Variants of a helical minibinder against a bacterial DUF1264 protein

The starting design was a 63-residue minibinder modelled against a bacterial DUF1264 domain-containing protein. All structures and outcomes described here are model predictions, and none has been tested by experiment.

Target sequence: MNLYLDGFHFYADDMGRPVEAHHFCTHLTEELHQCTIFDSNTAEARLIGVEYIISERLFSGLADDEKRLWHSHHYETTSGLLVMPGIPESVETAAIRSLATTYGKTWHMWQVDRGDTLPLGIPQLMMGYTGDGQLDPALVTARDQRLGVSMEESRQARAAIPVPQPADGANSWESGQTSQLTIHTVPVRNRK

Starting design: NERELRALKKIRKAYKATLKALQELLEASKNSDGEIKDEIGEAIYKTMIIISRTNFRIRQLEQ

Here is the predicted structure of the unmutated complex.
Amino acid sequence: MNLYLDGFHFYADDMGRPVEAHHFCTHLTEELHQCTIFDSNTAEARLIGVEYIISERLFSGLADDEKRLWHSHHYETTSGLLVMPGIPESVETAAIRSLATTYGKTWHMWQVDRGDTLPLGIPQLMMGYTGDGQLDPALVTARDQRLGVSMEESRQARAAIPVPQPADGANSWESGQTSQLTIHTVPVRNRK
Amino acid sequence: NERELRALKKIRKAYKATLKALQELLEASKNSDGEIKDEIGEAIYKTMIIISRTNFRIRQLEQ
């Protein structure tokens, strides 16, 4: 059973490149979700990436270098930026409450903001927003109109959800330096 | 291993029926207090999680 969520990512090394991300997620366990990410919620949608979502307990046990690849969900959920159109509000609120303390690791394979007609290039690490003013509000207005939702109404509906601070090590971009993939030529081992 | 698989399939069927009943209850409760609707929505979400975990375990055992 897939749950649909819509939100925004940005490239870990370039906050000026937002991408609207349509997630289709399934629980593997109570503490581990997997998502496919598309550039729309239509039949013509392109597969652009993947995301794994883990609990704070699992995140806190990761090595420091691994933590740097993960982003927190506390702002995206409680701010109303992350929405789940098409399900009852009380089911959405329950799902959002569960997600508020989770962490995501997101890779986009198709950089659709480049306008290429093929999925060129290599996977890129993506991050999520952590505060008001980070995402261009015109993008939210356009998304809200397209999906028939309201970030402001969602924020109000979620006001009672407890919002703990993110654990140390997530959102590595906030320090001013983060990780991003590059490509290097390497010798092939065990070539036959 | 077969006993566990049969039990999991039986439990999955029961949770799917529960999910359907909860969804019908939520619809019948659309004019109720927000607290009541939130309790039903939480039950729906938790039931969805249980079905997903059960499906994953069933797939593992059928391999």
């Amino acid at each position: 059973m897939n749950l649909y969520l819509d939100g925004f990512h940005f490239y870990a090394d370039d906050m000026g490149r937002p991408v609207e991300a349509h997630h289709f997620c399934t629980h593997l366990t109570e503490e581990l979700h997997q998502c496919t990410i598309f550039d729309s919620n239509t039949a013509e949608a392109r597969l652009i990436g993947v995301e794994y979502i883990i609990s704070e307990r699992l995140f806190s046990g990761l090595a420091d270098d691994e933590k740097r690849l993960w982003h927190s969900h506390h702002y995206e959920t409680t701010s109303g930026l992350l929405v789940m159109p098409g399900i009852p509000e009380s089911v959405e609120t329950a799902a959002i409450r569960s997600l508020a303390t989770t962490y995501g690791k997101t890779w986009h394979m198709w950089q659709v903001d480049r306008g290429d007609t093929l999925p060129l290039g290599i996977p890129q690490l993506m991050m999520g927003y952590t505060g008001d003013g980070q995402l261009d509000p015109a993008l939210v207005t356009a998304r809200d109109q397209r999906l028939g939702v309201s970030m402001e109404e969602s924020r109000q509906a979620r006001a009672a959800i407890p919002v703990p601070q993110p654990a140390d090590g997530a959102n590595s971009w906030e320090s001013g330096q983060t990780s991003q993939l590059t490509i290097h030529t390497v010798p092939v081992r065990n070539r036959k | 291993n077969e006993r566990e698989l049969r039990a999991l399939k039986k439990i999955r069927k029961a949770y799917k029926a529960t999910l359907k009943a909860l969804q019908e209850l939520l619809e019948a409760s659309k004019n109720s207090d927000g607290e009541i609707k939130d309790e039903i929505g939480e039950a729906i979400y938790k039931t969805m999680i249980i079905i997903s975990r059960t499906n994953f375990r069933i797939r593992q055992l059928e391999q």

The binder met the target mainly through its second helix. Binder residues Glu42, Ile44 and Tyr45 lay along the target helix spanning Ser90 to Ser98, and the backbone of binder Lys37 hydrogen-bonded to target Ser90. Further along, binder Met48, Ile49, Arg53 and Phe56 met target Met1, His27, Glu30 and Leu28, respectively. From the binder's first helix, Leu26 rested on target Pro88. Each candidate was built from the best design so far, called the reference, and compared with it.

Candidate 1 carried E42R/F56R. Binder Glu42 had touched target Ala94 and formed a salt bridge with target Arg97, while Phe56 lay against target Leu28. The pair was predicted to be harmless, and the reference stayed as it was. The new arginines still reached Ala94 and Leu28, but the salt bridge was gone. Neither that bridge nor the aromatic ring seemed essential, although the two edits could have offset each other.

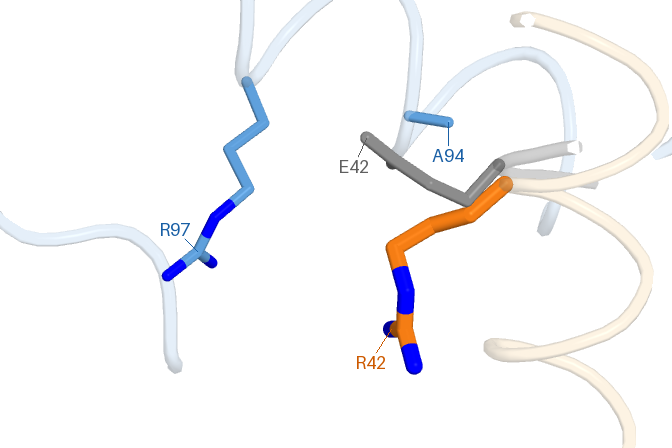
E42R is shown near target Ala94 and Arg97, with the old side chain in gray, the new one in orange and the target's residues in blue. In every panel, a dashed line is a polar contact in that particular model; the text goes by what most predictions agree on, which may be fewer bonds.

Candidate 2 was I49Q, replacing an isoleucine that leaned on His27 in a target strand. It was level with the reference by the score and was not kept. Gln49 held that contact and added a hydrogen bond to His27, and binder Met48 picked up target Leu3. The new bond may only have repaid the cost of taking an amide out of water.

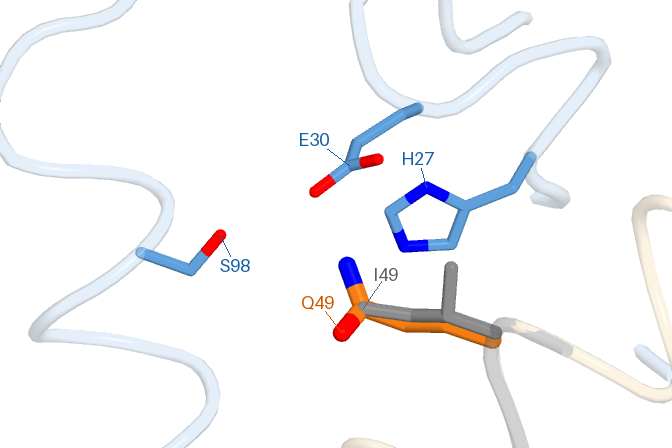
I49Q is shown with target His27, Glu30 and Ser98.

Candidate 3, G41A, added a methyl group where the binder's glycine had just grazed target Ser90, Val91 and Ala94. The result was a predicted loss, and glycine stayed. The variant could not be placed reliably on the target. Alanine usually favors a helix, so a plausible explanation was that the two helices ran too close here to admit a side chain.

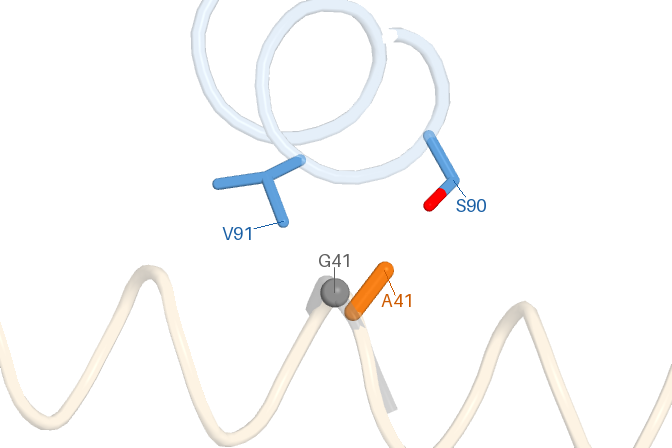
G41A is shown beside target Ser90 and Val91.

In candidate 4, R53I replaced the arginine that formed a salt bridge with target Glu30. This design was superior by the score and became the reference. Ile53 sat against both Thr29 and Glu30, where the target strand runs into a loop. A compact hydrophobic side chain probably covered their nonpolar atoms well, whereas an exposed salt bridge competes with water and often contributes little.

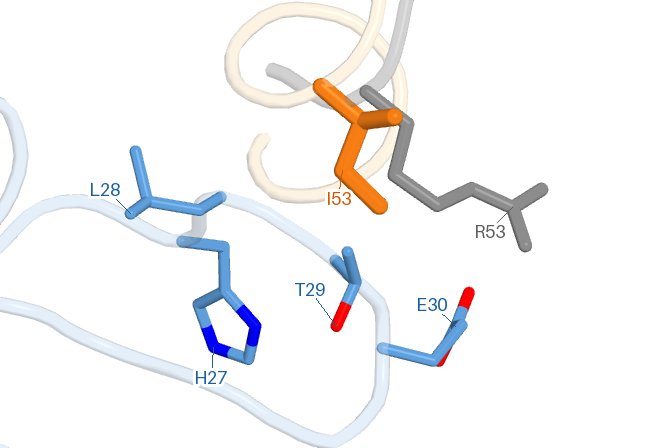
R53I is shown with target His27, Leu28, Thr29 and Glu30.

Candidate 5 was Y45W. In the reference, binder Tyr45 lay across target Ala94, Ala95 and Ser98 and hydrogen-bonded to the serine. The edit was predicted to be neutral and was not carried forward. Trp45 lost the hydrogen bond, kept the same neighbors and also reached target Leu3 and His27. The broader ring may have made up for the missing hydroxyl.

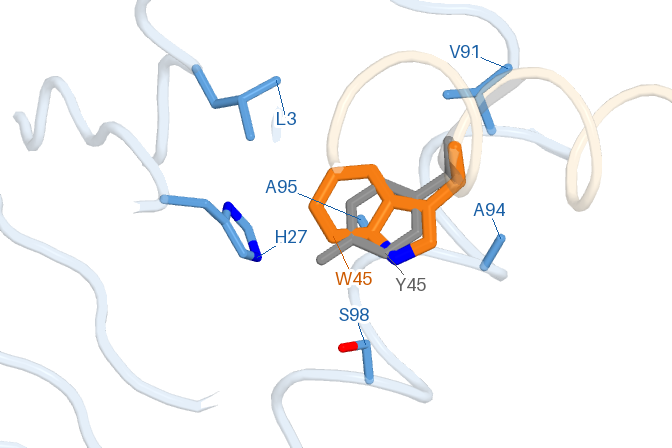
Y45W is shown among target Leu3, His27, Val91, Ala94, Ala95 and Ser98.

Candidate 6, I49H, changed the binder isoleucine that rested on target His27. It was inferior by the score and was dropped. His49 touched target His27 and Glu30 and hydrogen-bonded to His27, so the contacts alone did not explain the loss. Since glutamine had been tolerated, the rigid ring was a likelier cause than polarity.

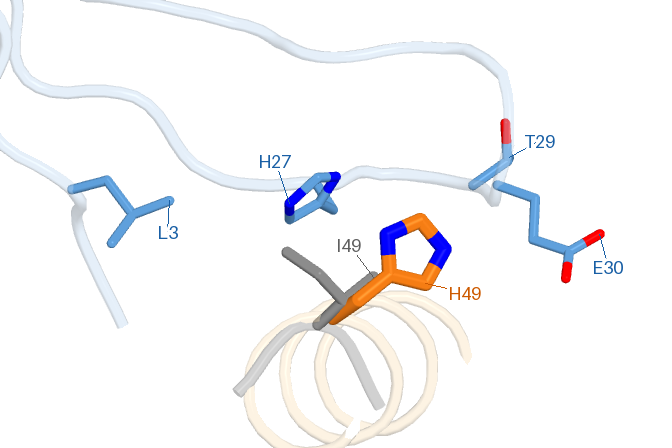
I49H is shown with target Leu3, His27, Thr29 and Glu30.

Candidate 7 made the edit M48N, at a methionine in contact with target Leu3. It was predicted to be very harmful, and Met48 was retained. No dependable binding arrangement emerged for the variant. Asparagine is shorter, polar and a poor helix former, so it probably gave up a hydrophobic contact in the middle of the interface and may also have weakened the helix.

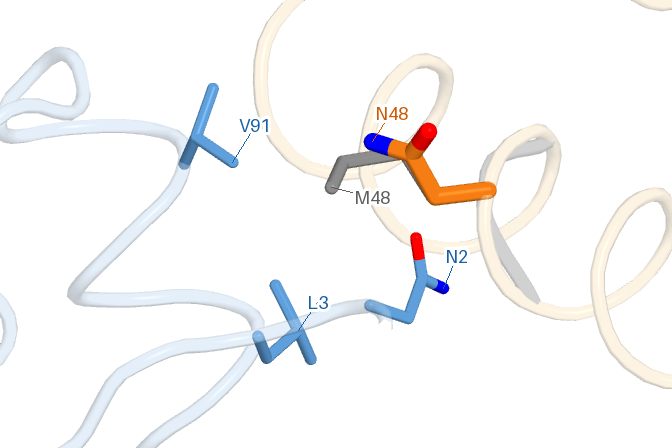
M48N is shown near target Asn2, Leu3 and Val91, with the variant laid onto the reference's pose.

Candidate 8 was I50K, at a binder isoleucine with no consistent contact with the target. The edit was predicted to be helpful and joined R53I in the reference. Lys50 made no lasting contact either, leaving the gain unexplained by the interface. Lysine may simply have suited a water-exposed spot on the helix better.

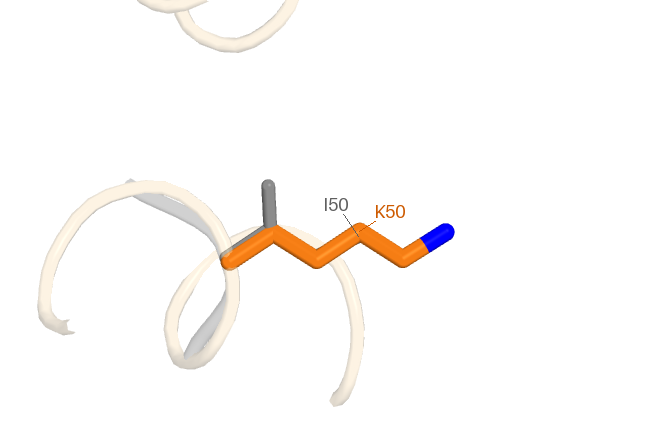
I50K is shown on the binder, with no target residue near enough to be drawn.

Candidate 9 combined I49M/N55E. Binder Ile49 had lain against target His27, and Asn55 had only brushed target Met1. Together they gave a predicted gain, and both entered the reference. Met49 spanned target His27 and Glu30, Glu55 hydrogen-bonded to the backbone of target Met1, and binder Ile51 now touched Met1 too. Better coverage of the strand and a closer hold on the start of the target chain were both plausible reasons, but neither edit was tried alone.

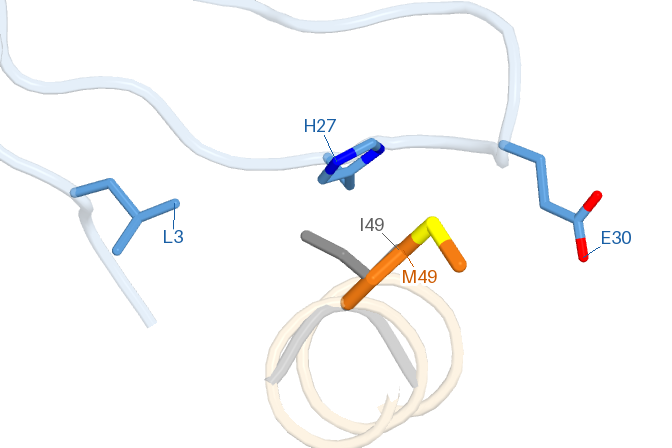
I49M is shown with target Leu3, His27 and Glu30.

Candidate 10, I53R, put arginine back where isoleucine touched target Thr29 and Glu30. It was far inferior by the score and was discarded. Arg53 touched both residues and restored the salt bridge to Glu30, but binder Ser52 lost its hydrogen bond to the backbone of target Met1. The long charged side chain may have shifted the helix at the expense of neighboring contacts.

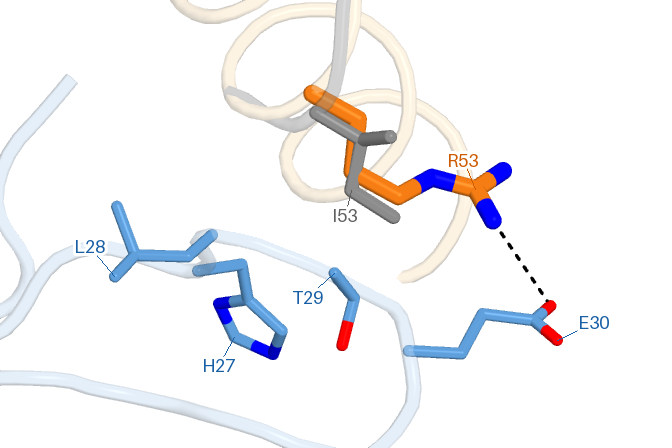
I53R is shown beside target His27, Leu28, Thr29 and Glu30.

Candidate 11 carried E42S/I44P. Binder Glu42 had contacted target Ala94 and paired with target Arg97, and Ile44 had rested on target Val91. The outcome was a large predicted loss, and neither edit was kept. The variant's position on the target was too uncertain to read contacts from. Proline was the likelier cause, since it interrupts the backbone hydrogen bonds of a helix, but the two effects were not separated.

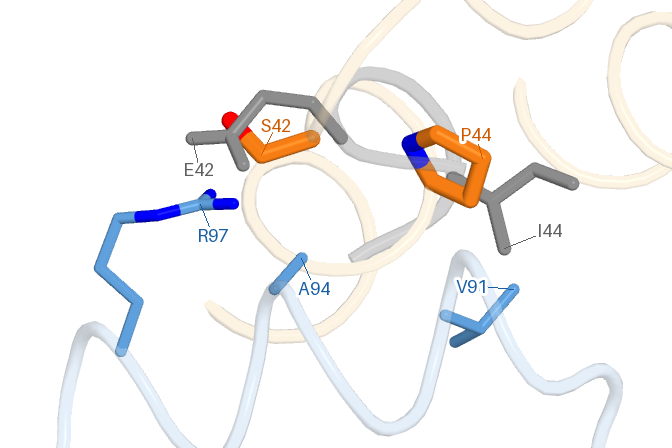
E42S/I44P is shown near target Val91, Ala94 and Arg97, with the variant superimposed on the reference's pose.

In candidate 12, I53N placed a small amide where isoleucine met target Thr29 and Glu30. It was predicted to be strongly harmful, so Ile53 remained. Asn53 touched only Thr29. Binder Met48 lost target Leu3, and the hydrogen bond from binder Ser52 moved from the backbone of target Met1 to that of His27. With arginine also disfavored, position 53 appeared to need a nonpolar side chain and not merely a shorter one.

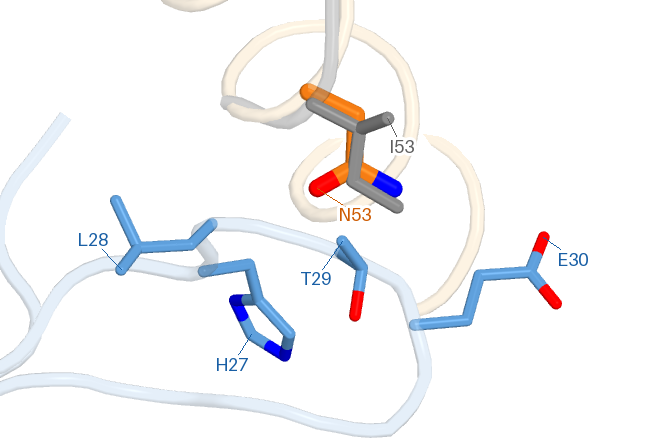
I53N is shown against target His27, Leu28, Thr29 and Glu30.

Candidate 13 was M49R, at the methionine lying over target His27 and Glu30. Neither gain nor loss was predicted, and the reference stood. Arg49 kept both contacts and added a salt bridge to Glu30. Its flexible stem probably did much the same job as methionine, with little net return from the charge pair.

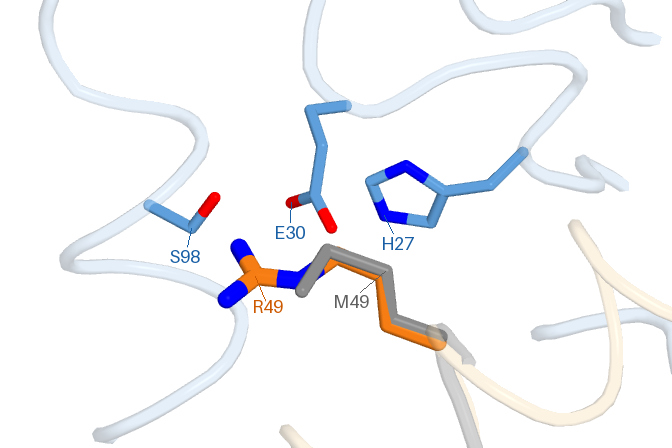
M49R is shown with target His27, Glu30 and Ser98.

Candidate 14, I51L, moved the branch point of a binder side chain that touched target Met1. It was predicted to be harmless but was not adopted. Leu51 only skimmed Met1, and binder Lys50 gained a salt bridge to target Glu30. Binder Ser52 traded its hydrogen bond to the backbone of target Met1 for one to the backbone of His27, while losing its packing against that histidine. These changes seemed to balance, suggesting that the bond from Ser52 to Met1 was not indispensable.

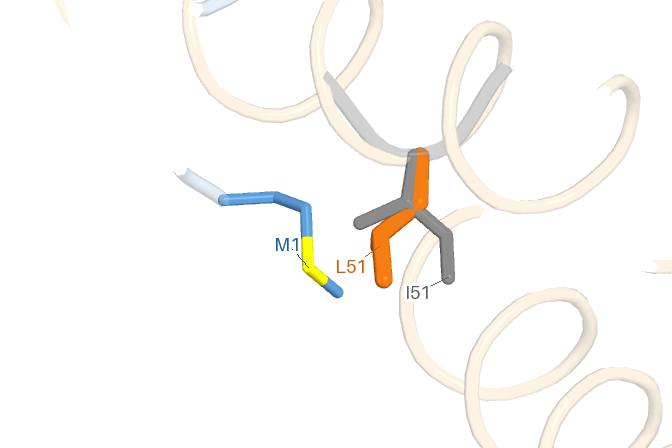
I51L is shown next to target Met1.

Candidate 15, E42Q, removed the charge from the glutamate that touched target Ala94 and paired with target Arg97. It was about equal by the score, and Glu42 stayed. Gln42 kept the Ala94 contact without the salt bridge. As in candidate 1, the bridge appeared to add little.

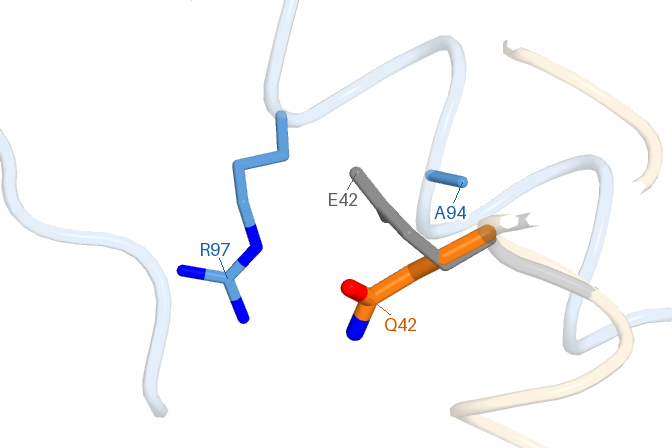
E42Q is shown with target Ala94 and Arg97.

The best design of the series was candidate 9, which carried I49M/I50K/R53I/N55E relative to the start. It was far superior to the starting design by the score, and its interface was predicted with confidence.

Final design: NERELRALKKIRKAYKATLKALQELLEASKNSDGEIKDEIGEAIYKTMMKISITEFRIRQLEQ

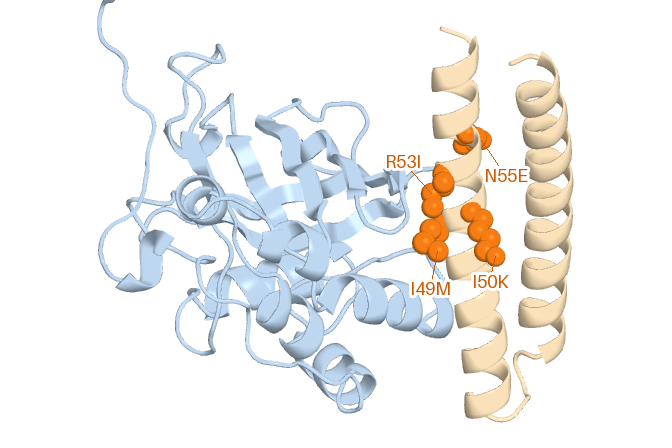
The whole final complex is shown with the target in pale blue, the binder in pale orange and the side chains that differ from the start as orange spheres.

For this target, the predictions favored an unbroken binder helix lying closely across the target's Ser90 to Ser98 helix, its Met1 and Leu3, and its Thr26 to Glu30 segment. The clearest preferences in the binder were glycine at 41, methionine at 48 against target Met1 and Leu3, and a compact hydrophobic residue such as isoleucine at 53 against target Thr29 and Glu30. Binder position 45 accepted either tyrosine or tryptophan, and 51 either isoleucine or leucine. Position 49 accepted aliphatic or flexible side chains, with methionine favored in combination with Glu55. Binder Leu26, Lys37, Ile44, Ser52 and Phe56 completed the modelled interface, although none was varied alone.

The predictions disfavored alanine at 41, asparagine at 48, histidine at 49, arginine or asparagine at 53, and probably proline within the helix. Salt bridges to target Glu30 or Arg97 brought no evident benefit on their own, and close nonpolar fit was the better guide to predicted binding.